# Residue replacements in a nanobody designed against AnvM

The target is AnvM, the anaerobic and virulence modulator of Pseudomonas aeruginosa.

Target sequence: MMFERSPDDPLPLVYACSGCSNVAQLANDLALRLDRARLAEMSCIAGVGGDVPLLVRRARSGRPILALDGCPLHCVKGCLARHEVVPTLHLTLSEHGLKKRYGEDCEAQDAERLFVELERLLTPGGKRRCE

Starting nanobody: QVQLVESGGALVQPGGSLRLSCAASGFTSGIIVTRWYRQAPGKEREWVAAIASSDGRTTYEDSVKGRFTISRDDARNTVYLQMNSLKPEDTAVYYCAANTKEPGPYPGFERTRTHWGQGTQVTVSS

Computed backbone of the complex, before any changes:
Amino acid sequence: MMFERSPDDPLPLVYACSGCSNVAQLANDLALRLDRARLAEMSCIAGVGGDVPLLVRRARSGRPILALDGCPLHCVKGCLARHEVVPTLHLTLSEHGLKKRYGEDCEAQDAERLFVELERLLTPGGKRRCE
Amino acid sequence: QVQLVESGGALVQPGGSLRLSCAASGFTSGIIVTRWYRQAPGKEREWVAAIASSDGRTTYEDSVKGRFTISRDDARNTVYLQMNSLKPEDTAVYYCAANTKEPGPYPGFERTRTHWGQGTQVTVSS
Repeated sequence: MMFERSPDDPLPLVYACSGCSNVAQLANDLALRLDRARLAEMSCIAGVGGDVPLLVRRARSGRPILALDGCPLHCVKGCLARHEVVPTLHLTLSEHGLKKRYGEDCEAQDAERLFVELERLLTPGGKRRCE
Repeated sequence: QVQLVESGGALVQPGGSLRLSCAASGFTSGIIVTRWYRQAPGKEREWVAAIASSDGRTTYEDSVKGRFTISRDDARNTVYLQMNSLKPEDTAVYYCAANTKEPGPYPGFERTRTHWGQGTQVTVSS
């Protein structure tokens, strides 16, 4: 399945872009929220793009990877590709019902819907945790 | 059924050479990247080398660079790992892994799947 894992397996890694647009900031917020919910481990995309050995080694570990890009520039995917790392799942937010804008944030309703969707995709079997 | 089958693992003396093979069969969608990993007893699995299918670009873990060479034979659907100047610390089970593209679940998503072989044992000992 998409993110198959047992309790003994390490969490999937999540990488997010860090640009100033609404969708880039939402990508970062989603990654952080997934990390705090213990659904993924957020790691530093800037370190991968900067060829930092420890962070590149983590990206190359073979753990499943969720890559979150705000727009089709695909900075996250590009940083990973420098090291022949292919994400298990890659999302481009501006191609998933959001529009790239500057000077404002995404709506909280959209952020929540995306978080729930990502939670389901990261959970084996797709079962909701609450209720 | 998709399969990756590693072969070529053996017992070898320090300074020796081995060539590992990773034969792919049953893949209907193209392989994007093939990688070698290794795992010594009691240690975490570590990445060793990768080769991209599109342009043949290769990358290596620092401790094997200059000693190991990854290569591809498209006619045989096989990826090789030539290992020279072997050291006792190269002792491990070596795993082949391949990524294939799959349809994403919704617009804006791209998905890949990782397929793993069962491994081949390399032992470097005097």

The site comprises the target's L89–T92 strand, loops bearing M2, E84, V86 and H96, and helical residues including R60, K77, E117 and L121. Numbering is sequential along each chain and follows no antibody scheme.

All structures, and all effects on binding, are computed rather than measured. Each mutant is built on and compared with the baseline, the best design so far.

## A52R + R57N

In the binder's CDR2, A52 grazes target E84 and R57 forms a salt bridge with it. The modelled interface is essentially unchanged. R52 takes over the bridge while N57 hardly reaches E84, suggesting that either position can supply the charge. The baseline stays.

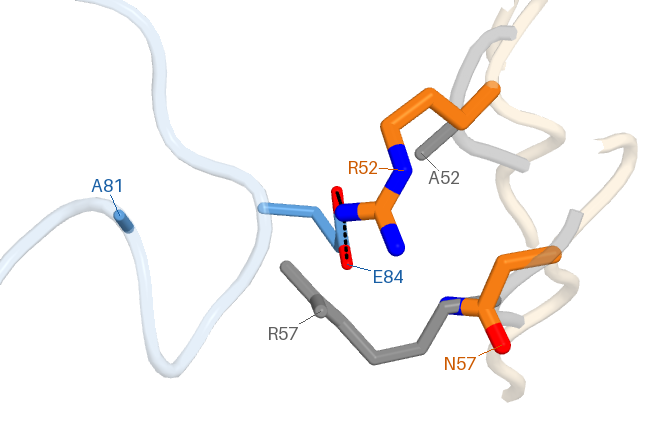
Binder A52R + R57N near target A81 and E84, with old side chains gray, new ones orange and target residues blue. These views use one predicted model apiece and draw its polar contacts as dashes; the text goes by what most predictions agree on, which may be fewer bonds.

## Y106K + F109Y

In CDR3, binder Y106 lies against target H96 and E117, and F109 against L89, L91, H96, L118 and L121. The modelled interface improves slightly, and this mutant becomes the baseline. Target E117 gains a salt bridge from K106 and a hydrogen bond from Y109, which keeps most of the ring's packing. Either bond could contribute.

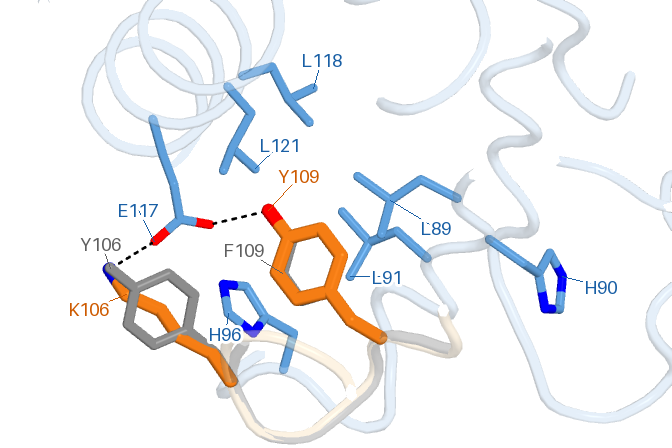
Binder Y106K + F109Y among target L89, L91, H96, E117 and L121.

## G30P + Y109L

Binder G30, in CDR1, has no lasting contact, whereas Y109 meets the target's leucines, H96 and E117. The modelled interface probably deteriorates, and the pair is dropped. L109 reaches only target L91 and L121, and P30 makes no contact. Leucine may be too small to span this patch.

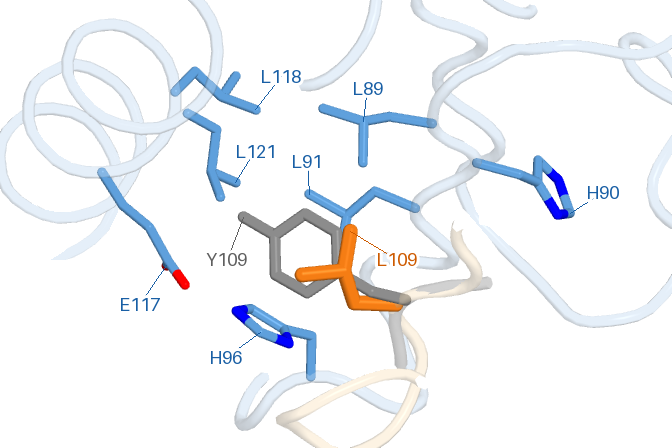
Binder Y109L beside target L89, L91, E117 and L121.

## G108N + Y109N

Binder G108 pairs its backbone with target T92, next to Y109 on the leucine patch. The modelled interface deteriorates sharply. No reliable placement emerges, so new contacts cannot be read, but a small polar amide is plausibly a poor substitute for a ring on hydrophobic surface.

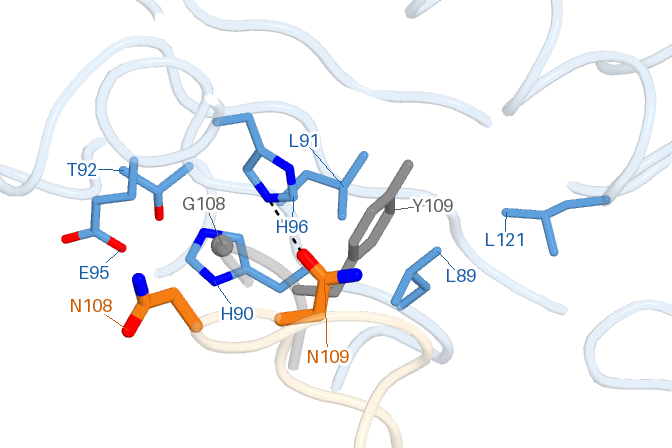
Binder G108N + Y109N with target L91, T92 and H96.

## T59K + E110F

Binder T59, in CDR2, touches target E84, while E110 forms a salt bridge with target K77 and a backbone bond with H90. The modelled interface holds level, and the baseline stands. K59 still touches E84, though binder R57 loses its bridge there. F110 keeps the backbone bond and rests against K77 and H90, perhaps offsetting the lost charge pairs.

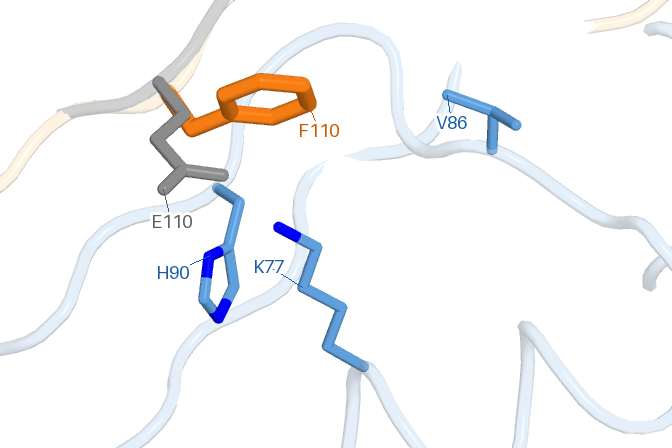
Binder E110F near target K77, V86 and H90.

## P107K + R111L

The backbone of binder P107 bonds to target H96, and R111 leans on target M2 and L89. Little changes in the modelled interface, and neither replacement is kept. K107 and L111 preserve those contacts, which apparently need neither proline's ring nor arginine's charge.

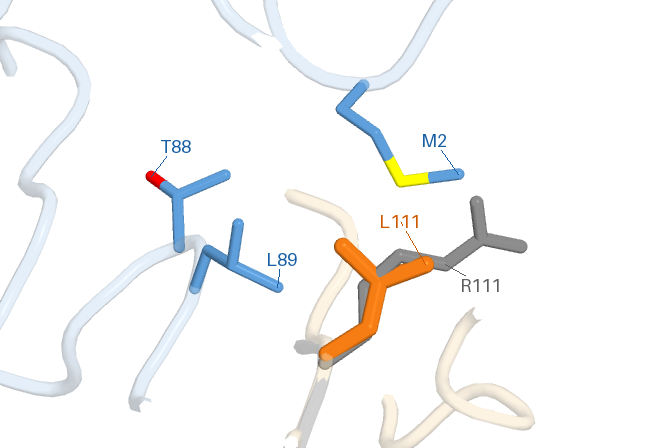
Binder R111L beside target M2, T88 and L89.

## Y109N + E110N

Binder Y109 covers the leucine patch, and E110 engages target K77 and H90. A large deterioration of the modelled interface follows, leaving no dependable pose. Removing aromatic packing and a salt bridge together is a likely cause.

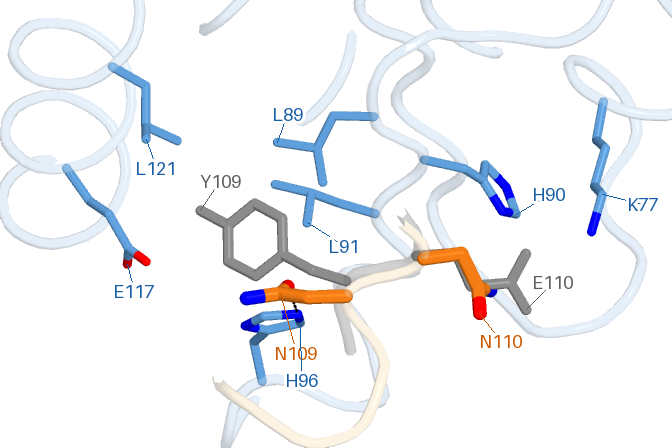
Binder Y109N + E110N with target K77, H90, L91 and E117.

## A52K + Y109K

Binder A52 just brushes target E84, while Y109 sits on the leucines and bonds to target E117. The modelled interface deteriorates severely, and the nanobody cannot be placed with confidence. Lysine could in principle pair with E117, but putting its charge among leucines is probably costly.

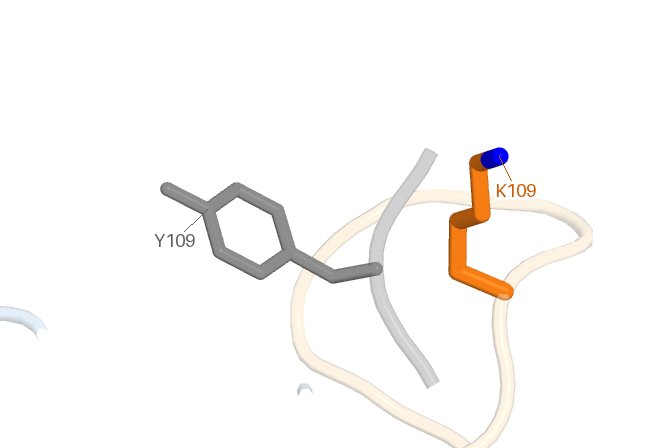
Binder Y109K, with the old binder overlaid on the new pose.

## T34S + G104F + K106Y + Y109L

Binder T34 and G104 lack stable contacts; K106 and Y109 both bond to target E117, with Y109 also covering the leucines. The modelled interface deteriorates. S34 stays uninvolved, F104 and Y106 reach target M1, and L109 touches only target L91. The added packing seemingly cannot repay the lost ring at 109 and the bonds to E117.

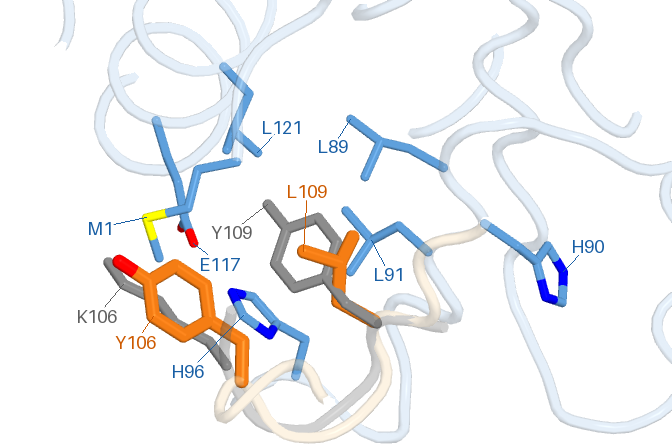
Binder K106Y + Y109L near target M1, L91, H96 and E117.

## A52Y + R57W

Binder A52 skims target E84, while R57 forms a salt bridge with it and bonds to the backbone of target A81. Here the modelled interface deteriorates greatly. W57 lies against E84, Y52 scarcely meets it, and binder I32 and T112 lose contacts with target V86 and P87, respectively. Two bulky, uncharged rings may fit this acidic spot poorly.

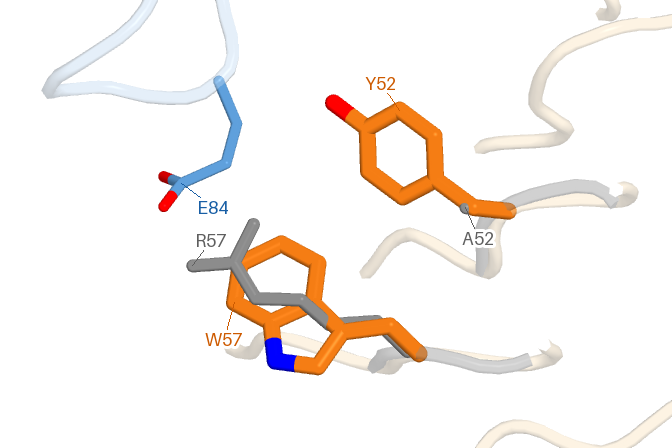
Binder A52Y + R57W at target E84, with the old binder overlaid on the new pose.

## V33Y + G108Y

Binder V33, in CDR1, touches target V86, and G108 pairs with the backbone of target T92. The result is a deterioration of the modelled interface. Y33 bonds to target E84 and Y108 to target H96 and E117, but the T92 pairing disappears, as do binder K106's contacts. The new ring at 108 may displace more useful interactions than it adds.

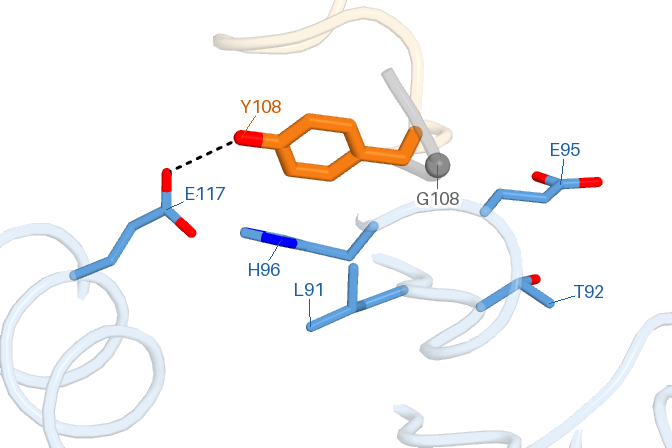
Binder G108Y among target T92, E95, H96 and E117.

## P105E + K106I

Binder P105 rests on target M2, and K106 touches target H96 and pairs with E117. The modelled interface is about as good as before, so the baseline remains. E105 has no persistent partner and I106 only grazes H96. The old contacts may be dispensable, or offset by a new salt bridge from binder E61 to target R57.

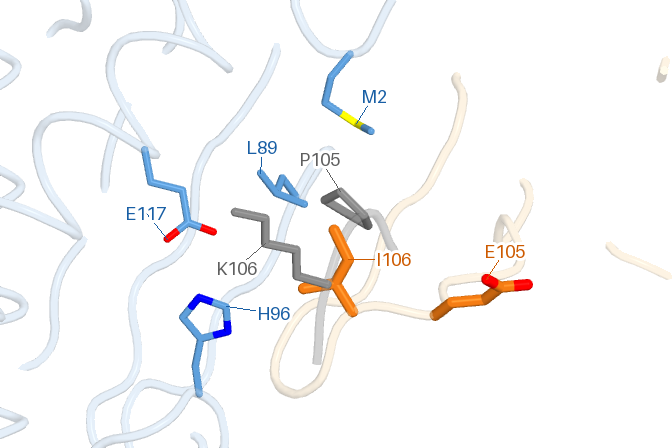
Binder P105E + K106I near target M2, H96 and E117.

## I32L + D55N + T100A + Y109W

Binder I32 touches target V86, D55 and T100 have no regular partners, and Y109 spans the leucines and target E117. The modelled interface deteriorates steeply. L32 keeps its contact, and N55 and A100 gain none. W109 meets leucines but loses target H96 and E117, while binder K106 and P107 also release H96. The larger ring may distort the loop.

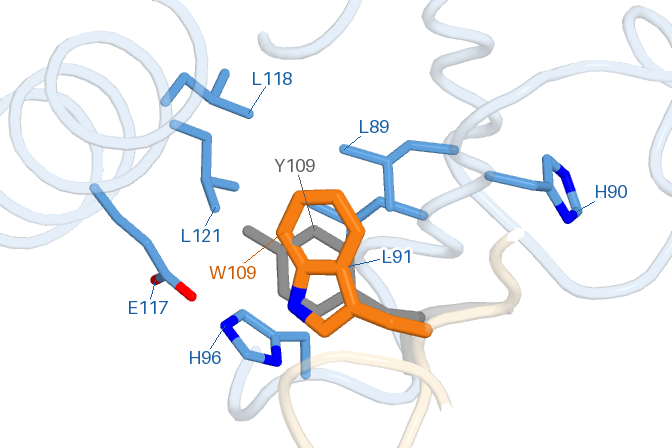
Binder Y109W among target L89, L91, H96, E117 and L118.

## A52K + T112S

Binder A52 barely reaches target E84; T112 touches target V86 and bonds to the backbones of P87 and T88. The modelled interface improves, and both replacements enter the baseline. K52 now lies against E84, without a salt bridge, and S112 keeps both hydrogen bonds while giving up V86. A longer, positive side chain near the acid may help, although the two effects cannot be separated.

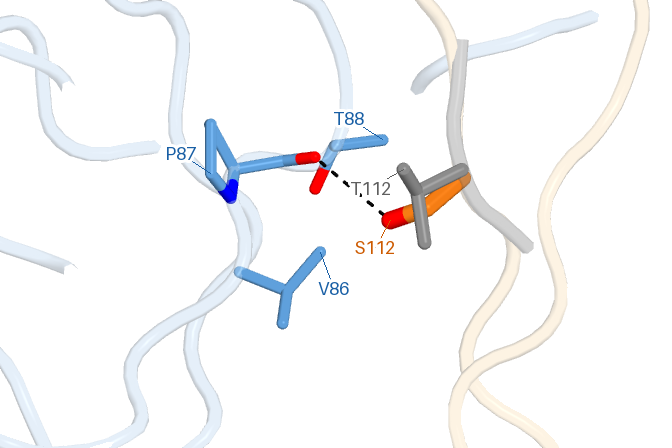
Binder T112S beside target V86, P87 and T88.

## K52Y + T59Y + P107S + Y109M

Binder K52 and T59 contact target E84, P107 bonds to target H96, and Y109 occupies the leucine patch. The deterioration of the modelled interface is large. Y52 hardly meets E84, and Y59 touches it without threonine's hydrogen bond. S107 adds a bond to the backbone of target E95, but M109 loses target E117 and L121. Losses in both regions probably add up.

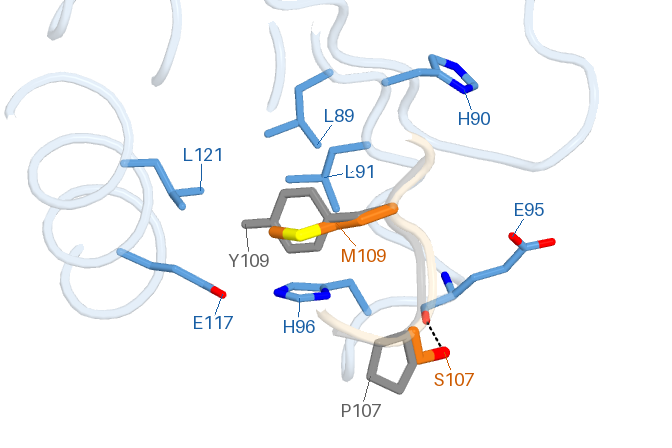
Binder P107S + Y109M near target L91, E95, H96 and E117.

## P105I + R111H

Binder P105 and R111 both lean on target M2. With these replaced, the modelled interface deteriorates. H111 retains M2 but I105 does not. Binder R35 and S112 lose bonds to the target backbone at E84 and P87 while others form elsewhere, so the contacts offer no clear explanation.

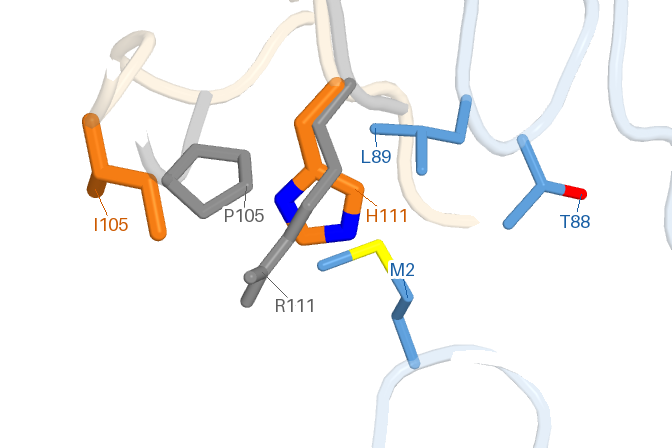
Binder P105I + R111H beside target M2, T88 and L89.

## S29G + R57S + N99Q + P107T

Binder S29 and R57 have no consistent contacts in this baseline; N99 touches target V86, and P107 bonds to target H96. The modelled interface improves, and all four replacements are kept. G29 and S57 stay uninvolved, T107 preserves the backbone bond, and Q99 adds a hydrogen bond to the backbone of V86. Glutamine's extra reach is a plausible reason, though it is not tested alone.

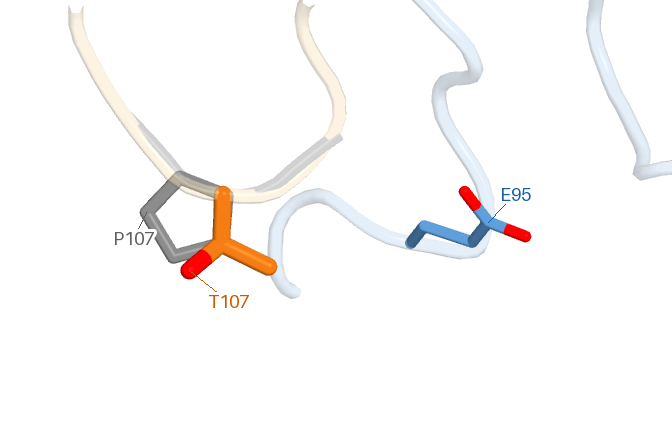
Binder P107T near target E95.

## S29G + A52K + R57S + N99Q + Y106K + P107T + F109Y + T112S

This combination is the best design overall, with a confidently modelled interface that improves greatly on the start.

Final nanobody: QVQLVESGGALVQPGGSLRLSCAASGFTGGIIVTRWYRQAPGKEREWVAAIKSSDGSTTYEDSVKGRFTISRDDARNTVYLQMNSLKPEDTAVYYCAAQTKEPGPKTGYERSRTHWGQGTQVTVSS

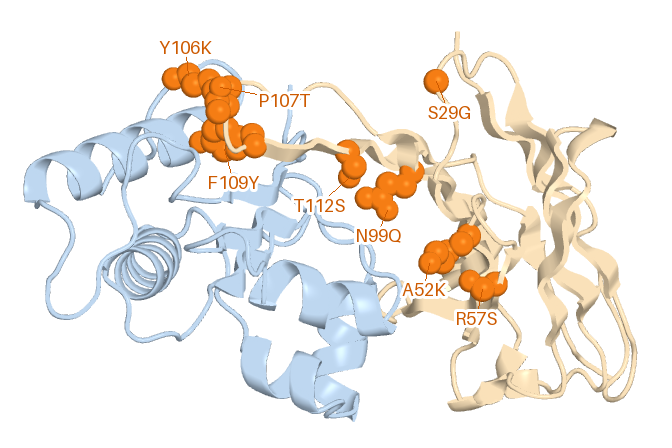
The final complex, with the target pale blue, the binder pale orange and side chains that differ from the start as orange spheres.

## What AnvM wants from a binder

The predictions favor a CDR3 running along the target strand, with binder G108, E110 and S112 pairing backbones with target T92, H90 and T88. At binder 109 they favor tyrosine, which covers the leucines and bonds to target E117; the original phenylalanine also serves. Around this core, the preferred design places K52 against target E84, Q99 at V86 and K106 at E117, though each arrives with other replacements. Binder framework residues Y37 and W47 cover target R60–G62.

Binder 107 and 110 tolerate different side chains with their backbone bonds intact, and the charges at 57 and 106 appear dispensable. The predictions disfavor leucine, methionine, asparagine, lysine or tryptophan at 109, asparagine or tyrosine at 108, and bulky aromatics facing target E84, all judged from combined replacements. Preserving the backbone pairing and the ring at 109 appears to matter more than adding contacts.